# Swapping residues in a minibinder against an acyl-CoA thioesterase

The surface covered by this binder combined the exposed edge of a β-strand with a neighbouring helix. A strand edge offers backbone hydrogen bonds to a partner strand, and here hydrophobic and charged side chains lay alongside it. The target was an acyl-CoA thioesterase from a Deltaproteobacteria bacterium, possibly one domain of the protein, and the binder was an 89-residue minibinder. All structures and binding outcomes here were computed, and none has been tested experimentally.

Target sequence: MTDEPRETAPRPLLEELFRFSHGHRVRYDEVDAQGIVGNASWLNLIQLGRIEYLRYLGLMLEGGSRSPVQAVVRRGVVDYLAPARFDDALAIRVRTAHLGNRSARLEYIVDNIDTGLRPVTAETVIVCVEMATMRSIAWPEFWRQRVMELEGENVRVGQG

Starting binder sequence: MPERLEFFNFMSEEEAREAAERLVAAGARLIDGAVYDPERDPDLSPGGHLVLVVLETEDGTTTLVIFLAPTEELAEKAVARFEEILAEE

Structure prediction before any mutation:
């Protein structure tokens, strides 16, 4: 329920599942000549959201891109639903929807605070990879614990 | 109409090829393909030969099949196999 009783429709359930949000203001280098965020820029913003989500959970290990164990994106889908323009304030929301043994499915919504529209939704499948071998491995227990602590009942925990 | 991008990252030519085969069998068509050479384009392919295949499915989704081939021989085989997949249409 909003602060005002006049709202007549509930918000979509999907938004209510997101407990993490990162604020981002659209920059000059993220837009084309018409001032509109490009599809490649959206991919970078989704990546930013994922990185900040993992940082929030304490899962950005010392060494960063040189860590021997990393979460590697195996697959993704991005739906481009509305434009966003230079200087728009975005809320990039990320959650773990499914946590498997060696993989996880993350969901993303991007809300434009200035327009009230939702420019992008996305999902990615990430896999826990041992970088020396490039083979998938089981998530470390601390990874699983941090995800489940934040997401609670909103994450489906699987056997895969 | 909503616009959709799908992408797959593979570290195995076999997996990338199987994925491309399923997409083509489902009606996808090849839009573009490239091989990036680590000696000529080290920023794009620092660990080997990057193979990029761009497909479009009938619903308008752009699909990227991406893999890092450890050798030029494997990259060339992958490109040849993608060309064979398209010729079977």
């Amino acid at each position: 329920m909003t602060d005002e009783p006049r709202e007549t429709a509930p918000r979509p359930l999907l938004e209510e599942l997101f407990r993490f949000s990162h604020g981002h203001r659209v920059r000059y280098d993220e837009v084309d000549a018409q001032g509109i965020v490009g599809n490649a820029s959206w991919l970078n913003l989704i990546q930013l959201g994922r990185i900040e989500y993992l940082r929030y959970l304490g899962l950005m290990l010392e060494g960063g891109s040189r860590s021997p164990v990393q979460a590697v994106v195996r697959r993704g889908v991005v739906d481009y639903l509305a434009p966003a323009r230079f200087d728009d304030a975005l809320a990039i929301r990320v959650r773990t929807a499914h946590l498997g043994n060696r993989s996880a499915r993350l969901e993303y919504i991007v809300d434009n605070i200035d327009t009230g529209l939702r420019p992008v939704t996305a999902e990615t499948v990430i896999v826990c990879v041992e970088m020396a071998t490039m083979r998938s491995i089981a998530w470390p227990e601390f990874w699983r614990q941090r995800v489940m602590e934040l997401e609670g009942e909103n994450v489906r925990v699987g056997q895969g | 109409m909503p616009e959709r991008l799908e992408f797959f990252n593979f570290m195995s030519e076999e997996e990338a090829r199987e994925a491309a085969e399923r997409l083509v069998a489902a009606g996808a068509r090849l839009i573009d393909g490239a091989v990036y050479d680590p000696e000529r384009d080290p920023d794009l392919s620092p660990g080997g030969h990057l193979v990029l295949v761009v497909l479009e499915t009938e619903d308008g989704t752009t699909t990227l099949v991406i893999f890092l081939a450890p050798t030029e021989e494997l990259a060339e085989k992958a490109v040849a196999r993608f060309e064979e997949i398209l010729a079977e249409e």

In the starting model, the binder's first strand ran along the target's edge. Binder Glu3, Leu5, Phe7 and Asn9 made backbone hydrogen bonds with target Tyr80, Val78, Gly76 and Arg74, respectively. Binder Arg4, Glu6 and Glu15 formed salt bridges with target Asp79, Arg75 and Arg74. A script chose the swaps, and each mutant was built on and compared with the current lead, initially this starting design.

## p.Leu44Phe

Binding was modelled for p.Leu44Phe, which hurt it. Binder Leu44 sat in a loop with no lasting target contact, and with the larger, aromatic phenylalanine there, the binder could not be placed reliably. The contacts did not explain why, and the starting design remained the current lead.

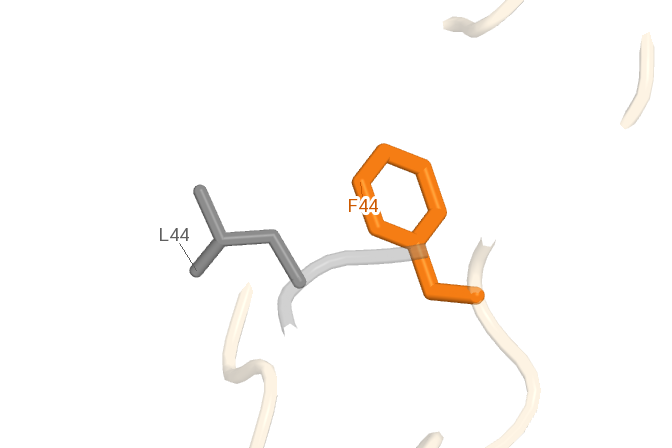
The p.Leu44Phe mutant is laid onto the earlier pose, with the old side chain gray and the new one orange; target residues, blue in these close-ups, are too distant to appear. Dashes in these pictures mark polar contacts in a single prediction; the text counts only contacts that most of the models share.

## p.Ala26Glu + p.Asp41Phe + p.Leu44Phe

Introduced together, p.Ala26Glu + p.Asp41Phe + p.Leu44Phe were a predicted improvement. Binder position 26, in the first helix, stayed clear of the target. Loop positions 41 and 44 had also lacked steady contacts, but now Phe41 rested against Leu43, Asn44 and Gln47 of the target's helix, and Phe44 against target Val73.

The binder shifted as well. Its Pro42 met target Gln47, while its Asp43 gained a salt bridge with target Arg50 and a backbone hydrogen bond with target Val73. In exchange, binder Leu5 lost target Leu43, and binder Glu6 lost its salt bridge with target Arg75.

Replacing a carboxylate with an aromatic ring plausibly let the loop settle beside the target's leucine. Since p.Leu44Phe had fared worse alone, any benefit from it apparently depended on its companions. All three swaps were carried forward.

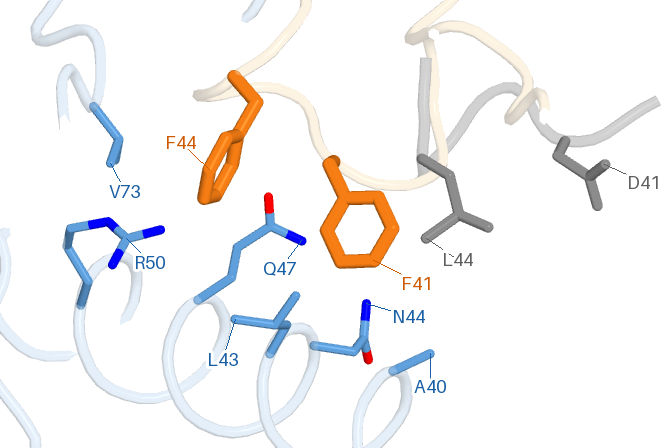
The swaps p.Asp41Phe + p.Leu44Phe are shown near target Leu43, Asn44, Gln47, Arg50 and Val73, with the old binder laid onto the new pose.

## p.Phe7Leu + p.Phe41Tyr + p.Pro46Asp

The prediction for p.Phe7Leu + p.Phe41Tyr + p.Pro46Asp was, in short, far worse. Binder Phe7 had reached from its strand to target Leu43, Val73, Arg75, Gly76 and Thr124. In the loop, Phe41 had covered the target's helix and Pro46 had touched target Met131. The mutant had no dependable binding position. Leucine may have underfilled the ring's space, while the added hydroxyl and charge may have suited the nonpolar contacts poorly. The current lead stood.

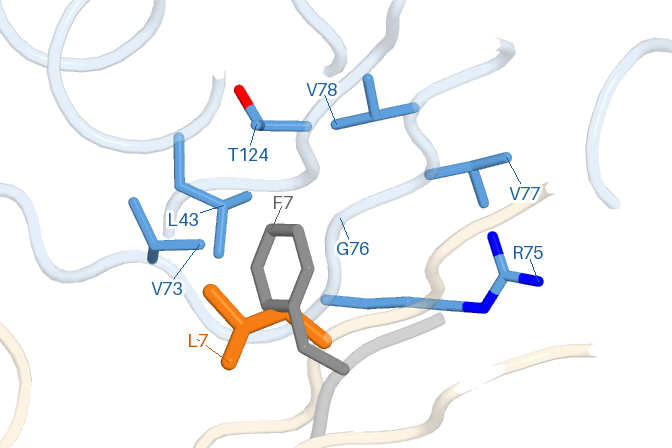
The p.Phe7Leu swap is shown among target Leu43, Val73, Arg75, Gly76 and Thr124.

## p.Glu3Ala + p.Arg40Asn + p.Pro42Val

Binding was evaluated for p.Glu3Ala + p.Arg40Asn + p.Pro42Val, which hurt it badly in the prediction. Binder Glu3 had lain against target Tyr80, the backbone of Arg40 had hydrogen-bonded to target Asn44 and Gln47, and Pro42 had leaned on that same glutamine. No convincing complex emerged, and the swaps were dropped. Backbone bonds can survive a side-chain change in principle, but alanine offers less surface to a tyrosine ring, and removing proline may have loosened the loop.

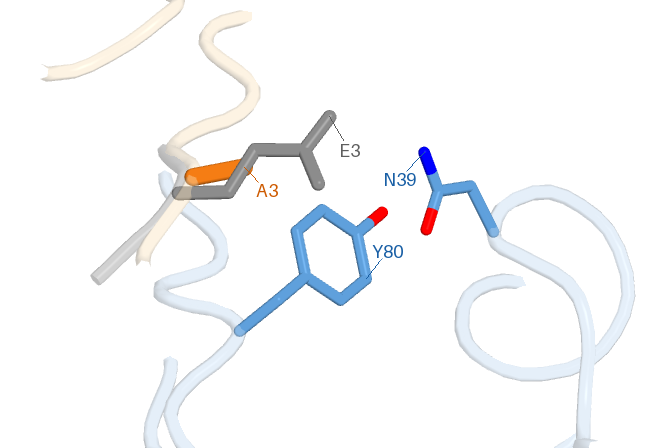
The p.Glu3Ala swap is shown beside target Asn39 and Tyr80.

## p.Phe7Leu + p.Arg40Leu + p.Pro46Gln

In this binder, p.Phe7Leu + p.Arg40Leu + p.Pro46Gln amounted to a large predicted setback. The swaps altered the ring that lay between the target's strand and helix, the loop residue bonded to target Asn44 and Gln47, and the proline beside target Met131. The binder's placement became uncertain, so the current lead stayed. Positions 7 and 46 had again changed together, leaving their effects inseparable.

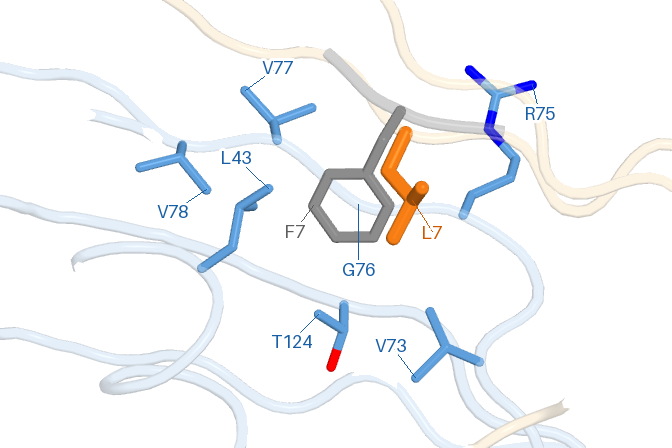
The p.Phe7Leu swap in this mutant is drawn with target Leu43, Val73, Gly76, Val78 and Thr124.

## p.Glu3Trp + p.Phe7Val + p.Phe44Tyr

If I had to sum up p.Glu3Trp + p.Phe7Val + p.Phe44Tyr, the modelled verdict would be much worse. Binder Glu3 had contacted target Tyr80, and both phenylalanines had touched target Val73, but the mutant found no trustworthy fit and was set aside. Valine suits a β-strand yet has little of phenylalanine's reach. The bulky tryptophan or the tyrosine hydroxyl could also have contributed.

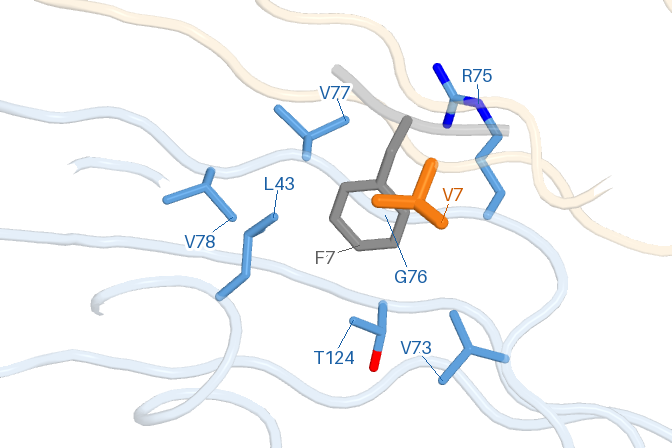
The p.Phe7Val swap is shown near target Leu43, Val73, Arg75 and Gly76.

## p.Phe7Asn + p.Asp43Gln + p.Pro46Phe

Binding was computed for p.Phe7Asn + p.Asp43Gln + p.Pro46Phe, which weakened it greatly. No reliable arrangement remained, and the current lead was kept. Asparagine brought a polar amide to the largely nonpolar site of binder Phe7. Neutral glutamine could not reproduce the salt bridge from binder Asp43 to target Arg50, and phenylalanine replaced a compact proline beside target Met131. Any of these could have mattered.

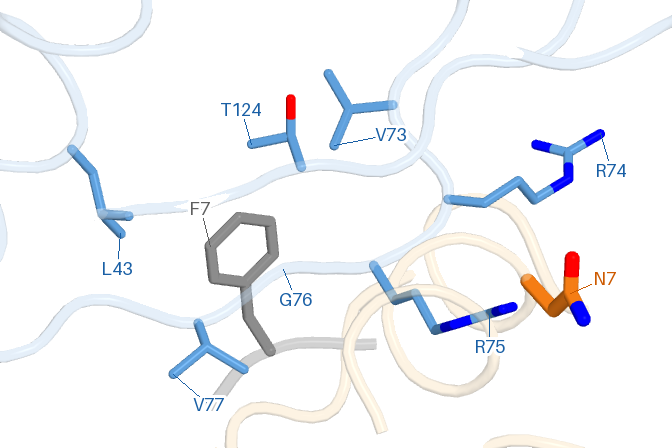
The p.Phe7Asn mutant is laid onto the earlier pose, near target Leu43, Val73, Arg75 and Thr124.

## p.Glu89Gln

Introduced alone, p.Glu89Gln was a predicted setback. It removed a negative charge from the binder's last residue, which had no steady target contact in either form. Elsewhere, binder Asp43 traded its backbone hydrogen bond with target Val73 for one with target Gln47. How so remote a swap would do this was unclear, and it was not retained.

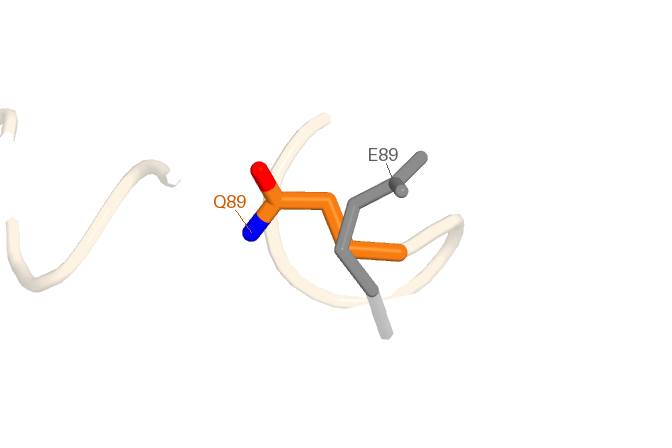
The p.Glu89Gln swap is shown with no target residue close enough to draw.

## p.Leu68Gly

In a word, the prediction for p.Leu68Gly was better. Neither leucine nor glycine at this position in the binder's fourth strand engaged the target, but binder Pro46 gained a contact with target Gln70. Removing the side chain may have let the loop adjust, although the contacts offered little explanation and glycine often destabilizes strands. This mutant became the current lead.

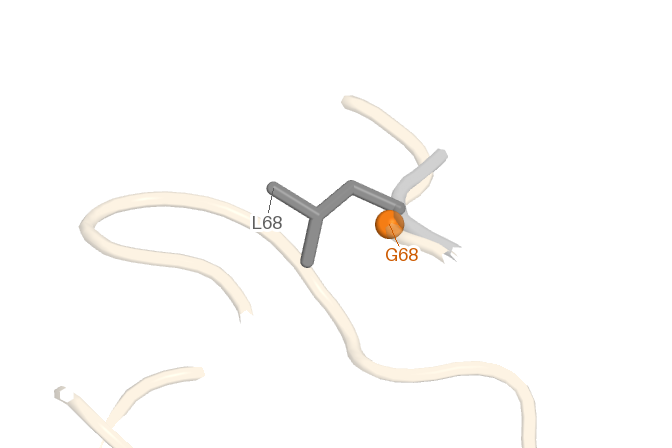
The p.Leu68Gly swap is shown without target residues, as none lies nearby.

## p.Leu86Glu

Binding was modelled for p.Leu86Glu, which hurt it severely. Binder Leu86, in the second helix, had made no lasting target contact, yet the glutamate mutant could not be positioned with any certainty. The interface did not account for this; perhaps the charge disturbed the binder's own hydrophobic packing. Leucine stayed.

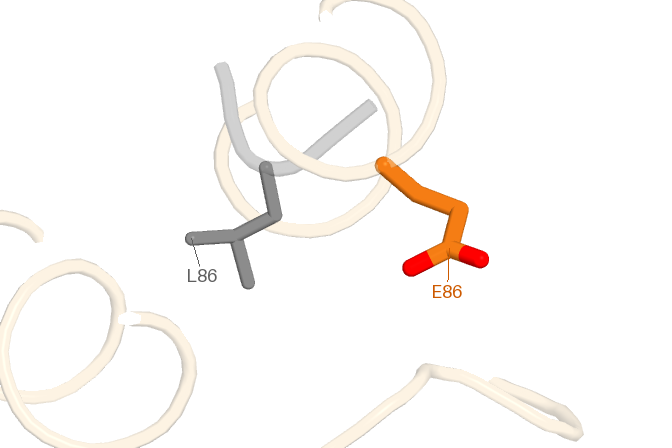
The p.Leu86Glu mutant is laid onto the earlier pose, with no target residue near enough to appear.

## p.Asp43Ser

Placed in the current lead, p.Asp43Ser was a setback for predicted binding. Binder Ser43 kept the backbone hydrogen bond to target Val73 and added one to target Gln47, but the salt bridge with target Arg50 disappeared. This lone swap suggested that a negative charge facing that arginine was worth more than the new hydrogen bond. Aspartate was retained.

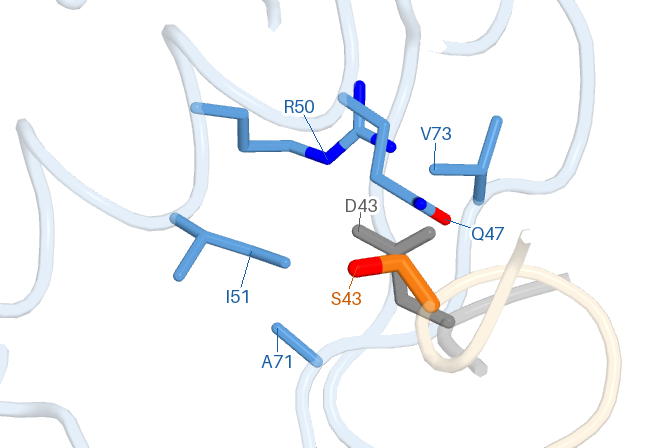
The p.Asp43Ser swap is shown beside target Gln47, Arg50 and Val73.

## p.Met1Leu + p.Phe7Lys + p.Phe44Tyr

Summed up, p.Met1Leu + p.Phe7Lys + p.Phe44Tyr came out far worse in the model. Binder Met1 had only grazed target Tyr80, whereas Phe7 and Phe44 had both lain against target Val73. The mutant lacked a credible docking position and was discarded. Lysine probably fitted poorly, bringing a positive charge near target Leu43 and Arg75, though its effect was not isolated.

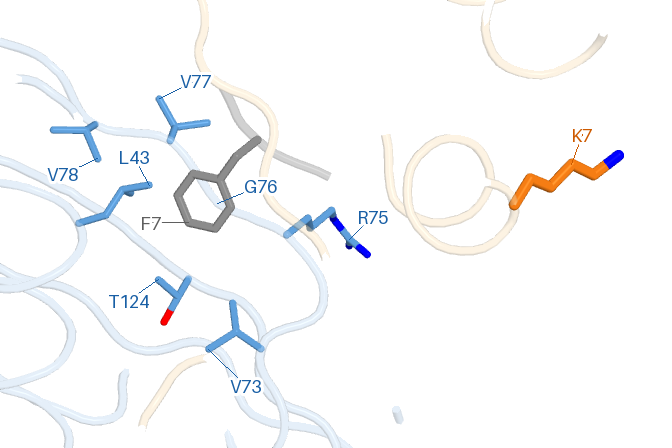
The p.Phe7Lys mutant is laid onto the earlier pose, among target Leu43, Val73, Arg75 and Gly76.

## p.Met11Glu + p.Gly33Met + p.Glu58Gln

Binding was evaluated for p.Met11Glu + p.Gly33Met + p.Glu58Gln, which were predicted to help. Binder Met11, in the loop after the first strand, had rested on target Met134; glutamate instead formed a salt bridge with target Arg74. Position 33 in the binder's second strand and position 58 in a loop had no steady target contacts before or after. The new charge pair was the most visible explanation, but it was never tested alone. All three swaps entered the current lead.

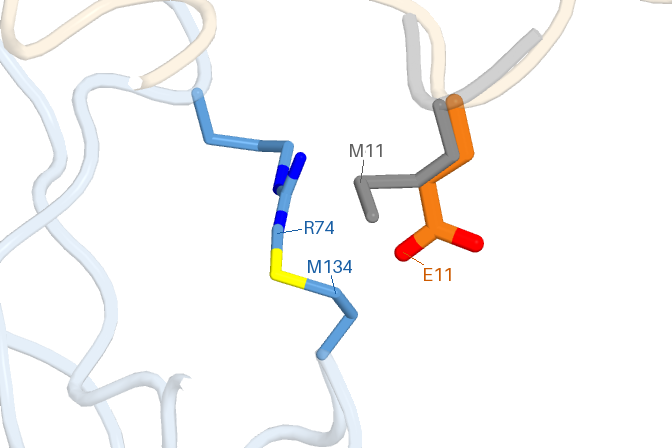
The p.Met11Glu swap is shown with target Arg74 and Met134.

## p.Phe7Ala + p.Arg40Glu + p.Asp43Leu

Together, p.Phe7Ala + p.Arg40Glu + p.Asp43Leu were a major setback for computed binding. Alanine removed the ring from binder position 7. Glutamate reversed the charge of binder Arg40, which by now lay against target Asn44 and hydrogen-bonded to it, and leucine removed the charge facing target Arg50. The complex could no longer be modelled reliably, perhaps because strand and loop both lost their grip. The current lead was unchanged.

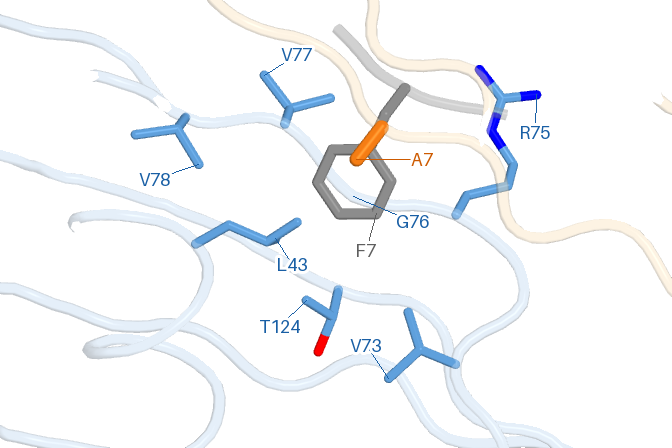
The p.Phe7Ala swap is shown near target Leu43, Val73, Arg75 and Gly76.

## p.Arg4Glu + p.Glu6Gly + p.Phe7Leu

My summary of p.Arg4Glu + p.Glu6Gly + p.Phe7Leu would be far worse, as predicted binding went. Binder Arg4 had touched target Val77 and paired with target Asp79, which glutamate would be expected to repel. Binder Glu6 had merely brushed target Gly76 and Val77, but glycine could have loosened the strand just as the neighbouring Phe7 lost its ring. No well-defined placement resulted, and the swaps were not kept.

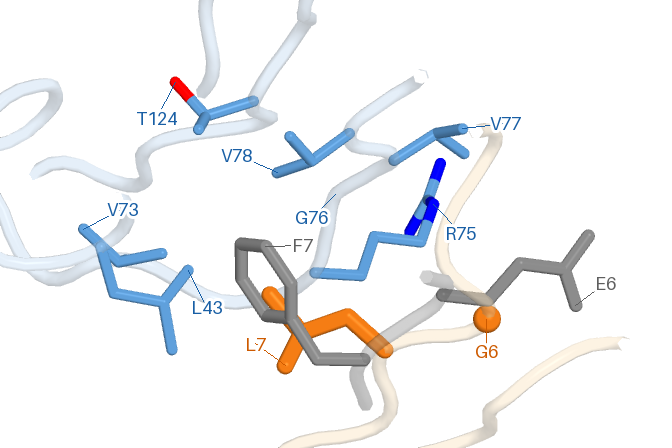
The swaps p.Glu6Gly + p.Phe7Leu are laid onto the earlier pose, beside target Leu43, Val73, Gly76 and Val77.

## The final design and what the target wants

The best design carried p.Met11Glu + p.Ala26Glu + p.Gly33Met + p.Asp41Phe + p.Leu44Phe + p.Glu58Gln + p.Leu68Gly. Its predicted binding was far better than that of the start, and its interface was modelled with confidence.

Final binder sequence: MPERLEFFNFESEEEAREAAERLVAEGARLIDMAVYDPERFPDFSPGGHLVLVVLETQDGTTTLVIFGAPTEELAEKAVARFEEILAEE

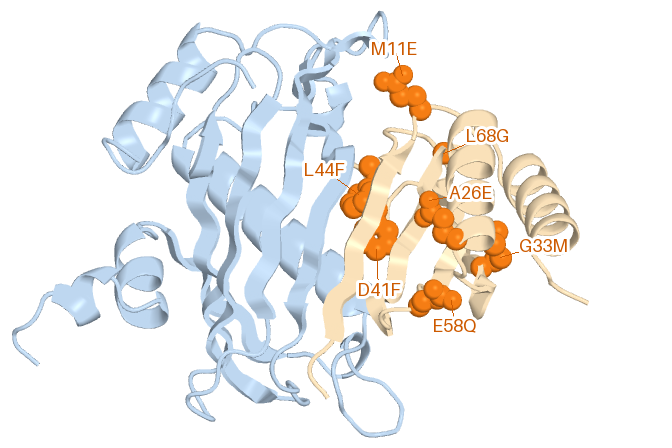
The whole final complex is shown with the target pale blue, the binder pale orange and the side chains that differ from the start as orange spheres.

The predictions favored a binder strand paired with the target's edge through positions 3, 5, 7 and 9, with hydrophobic side chains at 5 and 7. Every mutant lacking Phe7 fared far worse, although each carried other swaps too. They also favored a loop spanning the target's helix and strand, with Phe41 against target Leu43, Phe44 against target Val73, Arg40 bonded to target Asn44, and prolines at 42 and 46.

Around these contacts, the best model matched charges: binder Arg4 with target Asp79, binder Glu11 with target Arg74, and binder Asp43 with target Arg50, the only pair probed by a lone swap. The predictions argued against neutralizing Asp43, putting a smaller or polar residue at 7, or assuming that distant positions such as Leu86 and Glu89 could be changed freely.